Side-chain substitutions in a minibinder against SsrA-binding protein

The target, SsrA-binding protein, has this sequence: MAKKKDSNALAQNRKASFDYAIEDTIEAGMVLTGTEIKSVRQSKINIADAYVRFDGGEATLHNCHISPFEQGNRFNHDPLRVRKLLLHKKQINQLIGASGRDGYTIIPLKVYIKNGFAKCLLGVGKGKKKYDKREDLKKKDAKRDVDRAMRDRQKY

The starting binder, a helical protein of 67 residues, has this sequence: SDEEDEAEMIRLLYGYLKEKKDRGMSFRQAAEKLGMSVEQLLENVRKFKGYISEEQYQEMIDWANSD

A model of the two together, with the target as the first chain:
């Protein structure tokens, strides 16, 4: 048995689950060019630092890097162009409302290809640090101890 | 199903483009708003064939050729 065990995702934001409690997900379409789709099928896409904006009732995906397709020529794409996210208006309004609440943000979680179209799974996430002041204080104390140790090493 | 997912994606993109056209935007302006060349957007529009009516499809093609 040599079947490749593909996840549904050709890109994943692996850090999202550590930084956010994901409370809901919504699948959006991504408008891609032909060369972009080809690169995504080769998993040449990175969404680690990608983010979603809402301007004029429209959703866009920013800082999503899709490598140029090497066999593409004059119709190749800008790797970092802003990409339109397709959603029903009701879904856009829900995401705008959610992102307006303190501590909430919309996180691109996964990108995958479905029937020749790219999809992006969006998460409604709440920052974990807001709900765990004790863990924040521990992190501050640990950072303070490291900073002190580093200063002492510099002296000697 | 897979066919329903594909049709939904096409209807969403068609609806987006139809809205821009109805607001008076040119096809070139719509492509620029999407970060694409006219040729790249037209490539996407050609995927609509068979998923929207022939009249709707021809309307999009005519719009693409208007400027």
């Amino acid at each position: 048995m040599a079947k490749k065990k593909d996840s549904n995702a050709l890109a994943q934001n692996r850090k999202a689950s550590f930084d956010y409690a994901i409370e809901d997900t919504i699948e959006a379409g991504m408008v891609l060019t032909g060369t972009e789709i080809k690169s995504v099928r080769q998993s040449k896409i990175n969404i680690a630092d990608a983010y979603v904006r809402f301007d004029g009732g429209e959703a866009t995906l920013h800082n999503c890097h899709i490598s140029p397709f090497e066999q593409g020529n004059r119709f190749n794409h800008d790797p970092l162009r802003v990409r339109k996210l397709l959603l029903h208006k009701k879904q856009i309004n829900q995401l705008i409302g959610a992102s307006g609440r303190d501590g909430y943000t919309i996180i691109p979680l996964k990108v995958y290809i479905k029937n020749g179209f790219a999809k992006c799974l969006l998460g409604v996430g709440k920052g974990k640090k807001k709900y765990d002041k004790r863990e924040d204080l521990k992190k501050k104390d640990a950072k303070r101890d490291v900073d002190r140790a580093m200063r002492d090493r510099q002296k000697y | 199903s897979d066919e329903e997912d594909e049709a939904e994606m096409i209807r969403l993109l068609y609806g987006y483009l139809k809205e821009k056209k109805d607001r008076g935007m040119s096809f070139r302006q719509a492509a620029e708003k999407l970060g694409m060349s006219v040729e790249q957007l037209l490539e996407n529009v050609r995927k609509f064939k068979g998923y929207i009516s022939e009249e709707q499809y021809q309307e999009m093609i005519d719009w693409a050729n208007s400027d």

The site spans several target strands and their adjoining loops. There the target presents hydrophobic side chains (Val31, Leu86, Phe117) among basic ones (Arg81, Lys84, Lys114, Lys119) and acidic ones (Glu27, Glu58). The binder lays helix 1 across the strands, while helix 2, the following loop and helix 3 reach the loops around target Thr33 and Arg81.

All structures and outcomes here are computed predictions, and none has been confirmed by experiment. Each design is compared with the working design, the best one so far. Substitutions are always in the binder, and target residues are identified as such.

The first design, p.Leu12Asp/p.Tyr16Arg, alters helix 1, where Leu12 rests against target Leu86, Leu87 and His88, and Tyr16 against target Lys84. It scores far below the starting binder and cannot be placed reliably on the target. Burying a carboxylate among leucines is costly, as is bringing an arginine up to a lysine, so either substitution could be responsible.

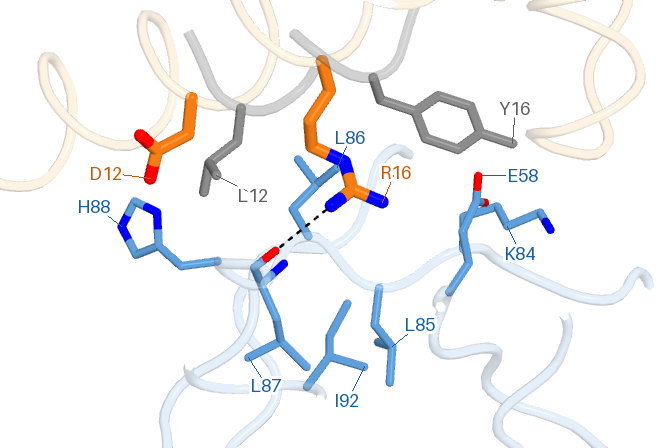
The p.Leu12Asp/p.Tyr16Arg substitutions near target Lys84, Leu86, Leu87 and His88, with old side chains in gray, new ones in orange and target residues in blue. In every panel, a dashed line is a polar contact in that particular model; the text follows the consensus of the predictions, so the two can differ.

In p.Asp2Thr/p.Gln40His, the outgoing Asp2 makes a backbone hydrogen bond to target Asn115. Gln40, in helix 3, contacts target Thr33 and hydrogen-bonds to the backbone of target Phe75. The result is a predicted loss. Thr2 touches target Asn115 without the bond, His40 only grazes target Gly34, and binder Met9 loses contact with target Lys119. The missing hydrogen bonds are a plausible cause.

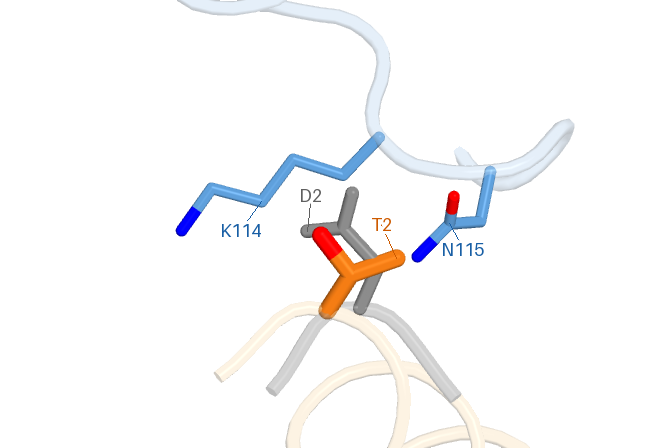
The p.Asp2Thr substitution beside target Lys114 and Asn115.

The design p.Gln40His/p.Lys47His replaces the same glutamine along with Lys47, which lies against target Phe117. This pair is also expected to hurt. Its binding geometry is uncertain, and although His40 is common to both losses, neither isolates its effect.

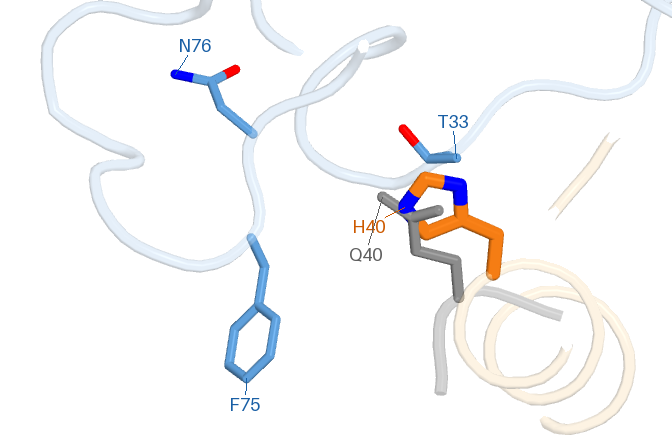
The p.Gln40His substitution with target Thr33, Phe75 and Asn76.

Lys20 forms a salt bridge with target Glu58, and the loop residue Met36 nestles among target Val31, Leu32, Thr33 and Arg81. Changing both, in p.Lys20Arg/p.Met36Ser, is predicted to impair binding. No dependable model of the complex emerges. Arginine preserves the charge, whereas serine gives up most of methionine's nonpolar surface, making position 36 the likelier source of the loss.

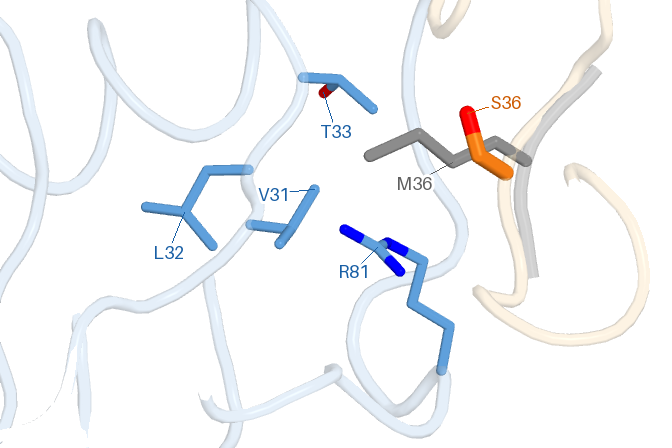
The p.Met36Ser variant laid onto the earlier design's pose, with target Val31, Leu32, Thr33 and Arg81.

Next, p.Glu8Ile/p.Gln40Ile replaces two hydrogen-bonding residues: Glu8, the partner of target His88, and Gln40, the partner of the target Phe75 backbone. It scores below the working design, and its position on the target is unresolved. Isoleucine side chains can make neither bond and may be poorly suited to these polar surroundings.

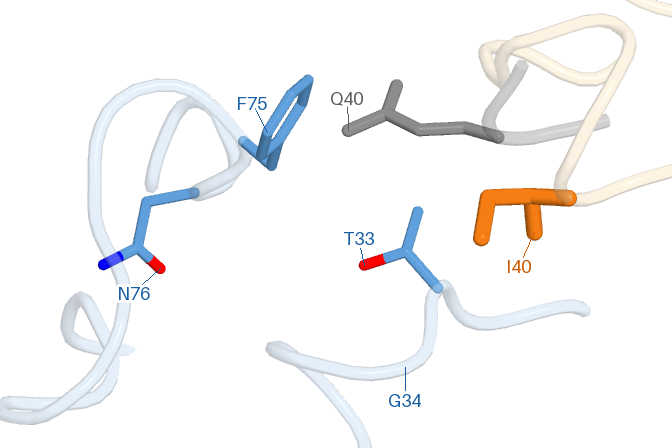
The p.Gln40Ile substitution near target Thr33, Gly34, Phe75 and Asn76.

The single substitution p.Lys33His changes a helix 2 residue that has no consistent contact with the target. The score is essentially unchanged, so Lys33 stays. His33 hydrogen-bonds to target Glu58 and leans on target Lys84, but these contacts may only repay the cost of taking polar groups out of water.

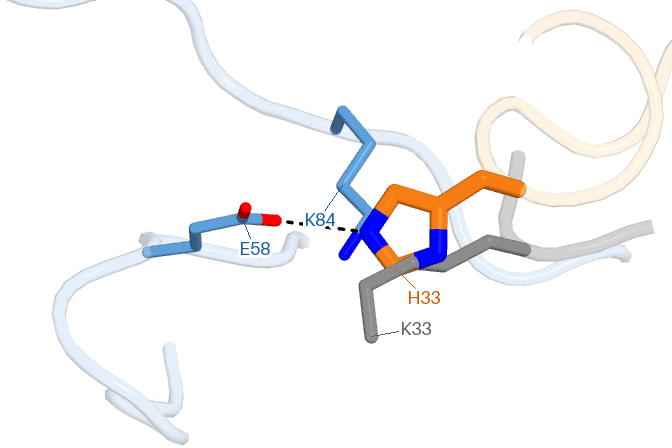
The p.Lys33His substitution with target Glu58 and Lys84.

With p.Leu13Asn/p.Met36Asn, small amides replace Leu13, which touches target Leu86, and Met36, which covers target Val31 through Thr33 and Arg81. The predicted loss is large, and the binder has no well-defined placement. The removal of hydrophobic surface probably matters, though the share of each position is unknown.

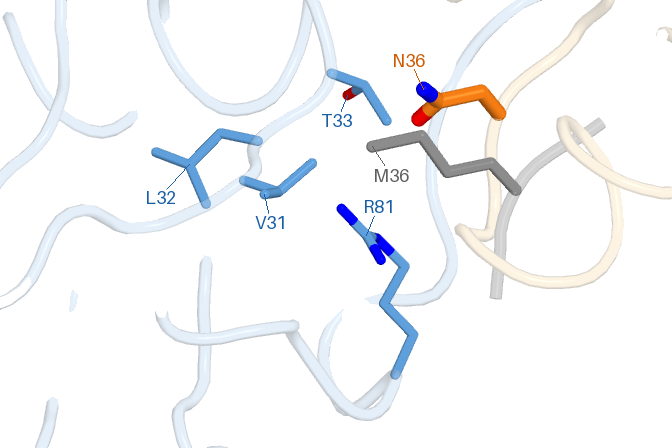
The p.Met36Asn substitution among target Val31, Leu32, Thr33 and Arg81.

In p.Met36Tyr, an aromatic ring takes the place of methionine against the same target residues. This design scores level with the working design and is not retained. Tyr36 keeps the contacts with target Val31, Leu32 and Thr33, loses target Arg81, and hydrogen-bonds to the backbone of target Leu32. The position seems to accept another large, mostly nonpolar side chain.

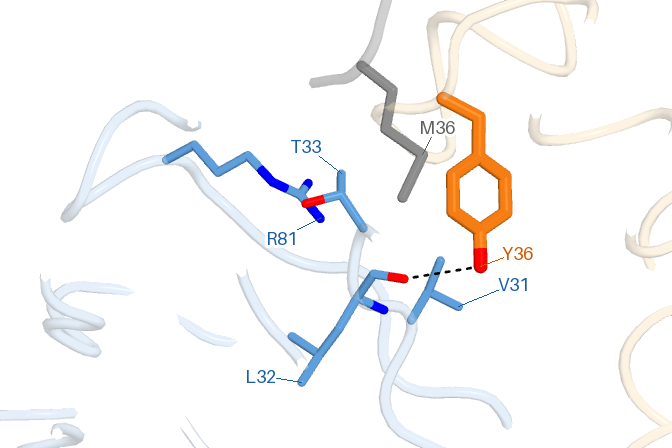
The p.Met36Tyr substitution with target Val31, Leu32, Thr33 and Arg81.

The design p.Glu8Ser shortens the side chain that hydrogen-bonds to target His88. It is expected neither to help nor to hurt, and Glu8 remains. Ser8 makes no lasting target contact, which suggests that the bond contributes little. It also casts suspicion on position 40 in the double isoleucine design, although isoleucine at position 8 could carry its own cost.

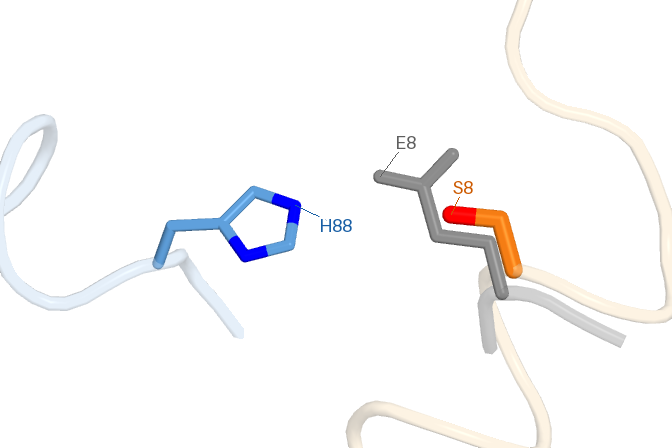
The p.Glu8Ser substitution beside target His88.

Aspartates enter both positions in p.Glu8Asp/p.Gln40Asp, replacing the glutamate at target His88 and the glutamine at target Thr33 and Phe75. The pair scores far above the starting binder and becomes the working design. Asp8 both hydrogen-bonds to target His88 and rests against it. Asp40 keeps the contact with target Thr33 but lacks the bond to target Phe75, and binder Met36 parts from target Val31. These contacts do not explain so large a gain. Added negative charge at position 40 may suit a target rich in basic residues, but that substitution is not tested alone.

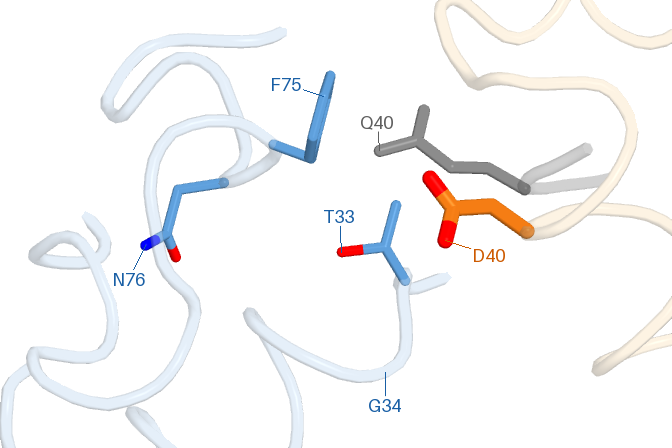
The p.Gln40Asp substitution near target Thr33, Gly34, Phe75 and Asn76.

In the new working design, Asp5 sits near the like charge of target Glu27, and Asp8 engages target His88. Lengthening both with p.Asp5Glu/p.Asp8Glu brings a large predicted loss. Yet Glu8 keeps the histidine contacts, and Glu5, while still near target Glu27, adds salt bridges to target Lys114 and Lys119. The contacts offer no clear reason for the result, so new salt bridges alone are a poor guide.

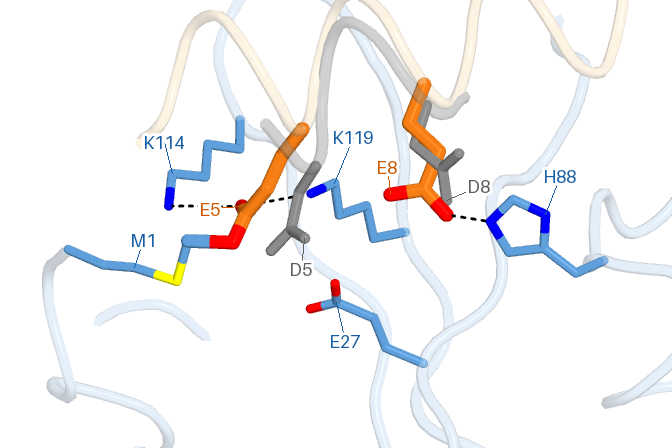
The p.Asp5Glu/p.Asp8Glu substitutions with target Glu27, His88, Lys114 and Lys119.

The design p.Asp5Glu/p.Glu6Arg repeats the change near target Glu27 and reverses the charge of Glu6, which hydrogen-bonds to target Asn115 and touches both it and target Phe117. This combination is predicted to improve binding, and both substitutions are carried forward. Glu5 again bridges to target Lys114 and Lys119, Arg6 hydrogen-bonds to the backbone of target Asn115, and binder Met9 gains contact with target Phe117. Since Glu5 appears in both a loss and a gain, its value seems to depend on its neighbors. Arg6 may relieve repulsion within the very acidic start of helix 1.

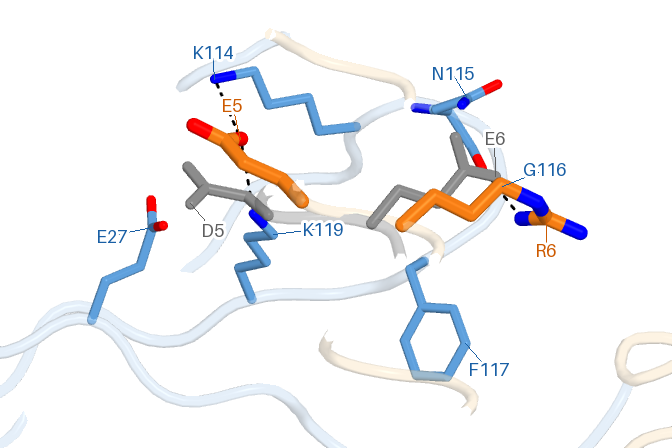
The p.Asp5Glu/p.Glu6Arg substitutions with target Glu27, Lys114, Asn115, Phe117 and Lys119.

Asp8 now hydrogen-bonds to target His88, while Lys33 just brushes target Glu58. Replacing them in p.Asp8Thr/p.Lys33His leaves the score about where it was, and neither substitution is kept. Thr8 scarcely reaches the target histidine, while binder His33 and Tyr16 both hydrogen-bond to target Glu58. The effects could cancel, but the earlier single substitutions suggest that both positions are simply tolerant.

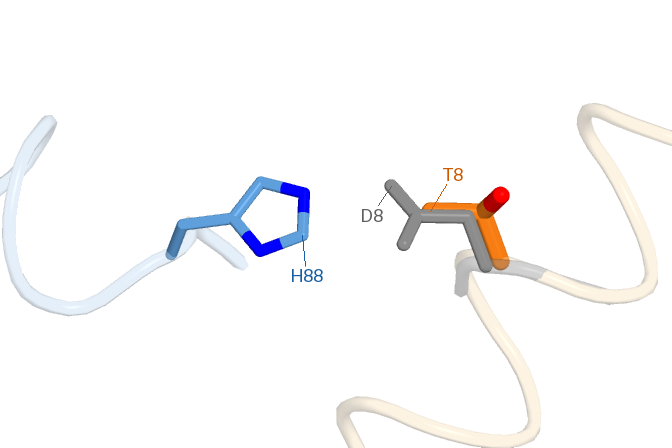
The p.Asp8Thr substitution beside target His88.

On its own, p.Asp8Glu lengthens the acid bonded to target His88. No appreciable change in binding is predicted, so Asp8 stays. Glu8 preserves the hydrogen bond and also lies against the histidine. This design differs from the earlier p.Asp5Glu/p.Asp8Glu design only in having arginine instead of glutamate at position 6, which points to a substantial benefit from Arg6 in this setting. It also hints that Asp40 supplied much of the gain from the two aspartates.

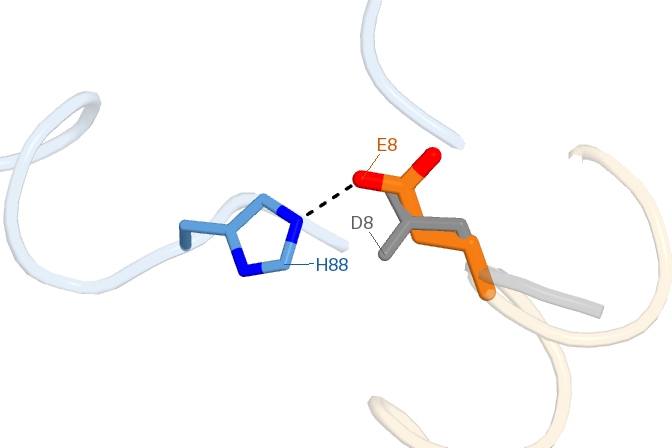
The p.Asp8Glu substitution with target His88.

In p.Arg6Glu/p.Met36Tyr, the residues replaced are the arginine bonded to the backbone of target Asn115 and the methionine now resting on target Thr33. The design scores far below the working design. Glu6 touches target Asn115 and Phe117 without a hydrogen bond, and binder Met9 gains contact with target Gly29. Tyr36 covers target Val31 through Thr33 and bonds to the backbone of target Leu32, while binder Asn44 loses its own bond to that backbone and Asp40 leaves target Thr33.

Tyrosine, harmless earlier, may now compete with helix 3 for this target loop. The design also restores the adjacent Glu5 and Glu6 seen in the previous large loss, so either substitution, or both, could be at fault.

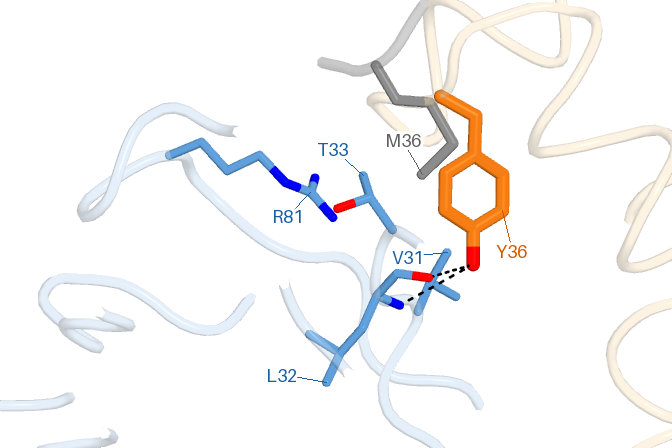
The p.Met36Tyr substitution alongside target Val31, Leu32, Thr33 and Arg81.

The substitution p.Ser37Thr adds a methyl group to a loop residue with no persistent target contact. It brings neither a predicted gain nor a loss and is set aside. Thr37 likewise finds no steady partner, which probably accounts for the indifference.

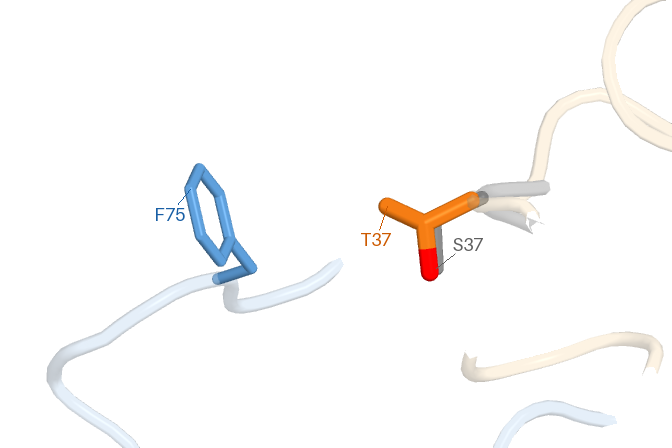
The p.Ser37Thr substitution with target Phe75.

In the working design, Lys47 of helix 3 only skims target Ile37, Gly116 and Phe117. The substitution p.Lys47Met is expected to help, and it is adopted. Met47 makes only slight contact with target Phe117, and binder Ile10 loses its contact with that ring, so tighter packing does not explain the gain. One possibility is that an uncharged side chain is easier to accommodate beside a nonpolar patch on a basic protein.

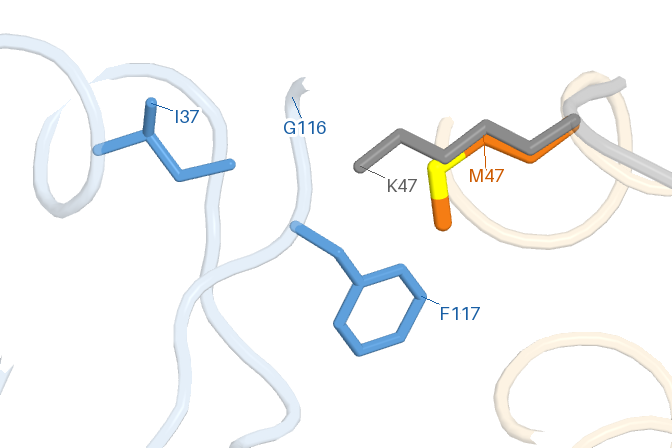
The p.Lys47Met substitution near target Ile37, Gly116 and Phe117.

The best design of the series carries p.Asp5Glu/p.Glu6Arg/p.Glu8Asp/p.Gln40Asp/p.Lys47Met. It scores far above the starting binder, and its interface is predicted with confidence.

Its sequence is: SDEEERADMIRLLYGYLKEKKDRGMSFRQAAEKLGMSVEDLLENVRMFKGYISEEQYQEMIDWANSD

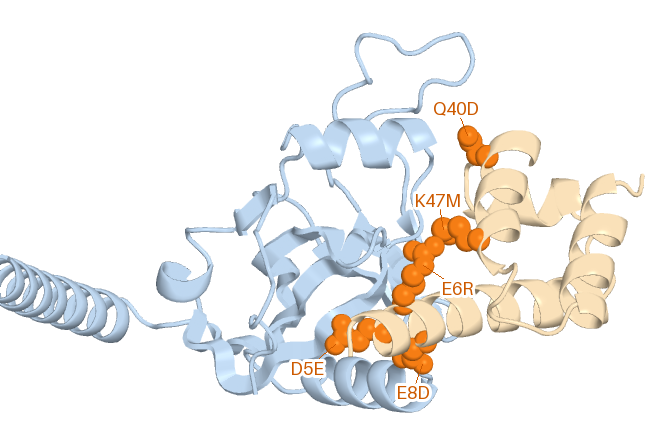
The whole final complex, with the target in pale blue, the binder in pale orange and the side chains that differ from the start as orange spheres.

Against this target, the predictions favor a hydrophobic face on helix 1, with Met9 on target Phe117, Leu12 and Leu13 around target Leu86, and Tyr16 along target Lys84. They also favor a large nonpolar residue at position 36, beside target Thr33. Methionine is the safer choice there, since tyrosine matches it only in the starting background. Polar contacts border this core in the best design: Lys20 pairs with target Glu58, Asn44 bonds to the backbone of target Leu32, and the backbones of Asp2 and Leu34 bond to target Asn115 and Arg81, although none of these is tested in isolation.

Around the edge, the predictions favor aspartate at position 40 (introduced together with Asp8), uncharged methionine at 47, and arginine at 6 against target Asn115, accompanying a Glu5 that reaches target Lys114 and Lys119. Position 8 accepts several acidic or small polar residues, and the substitutions tried at 33 and 37 make little difference. The combinations to avoid, on these predictions, put small polar or charged residues into the hydrophobic core, histidine or isoleucine at position 40, or glutamate at both 5 and 6.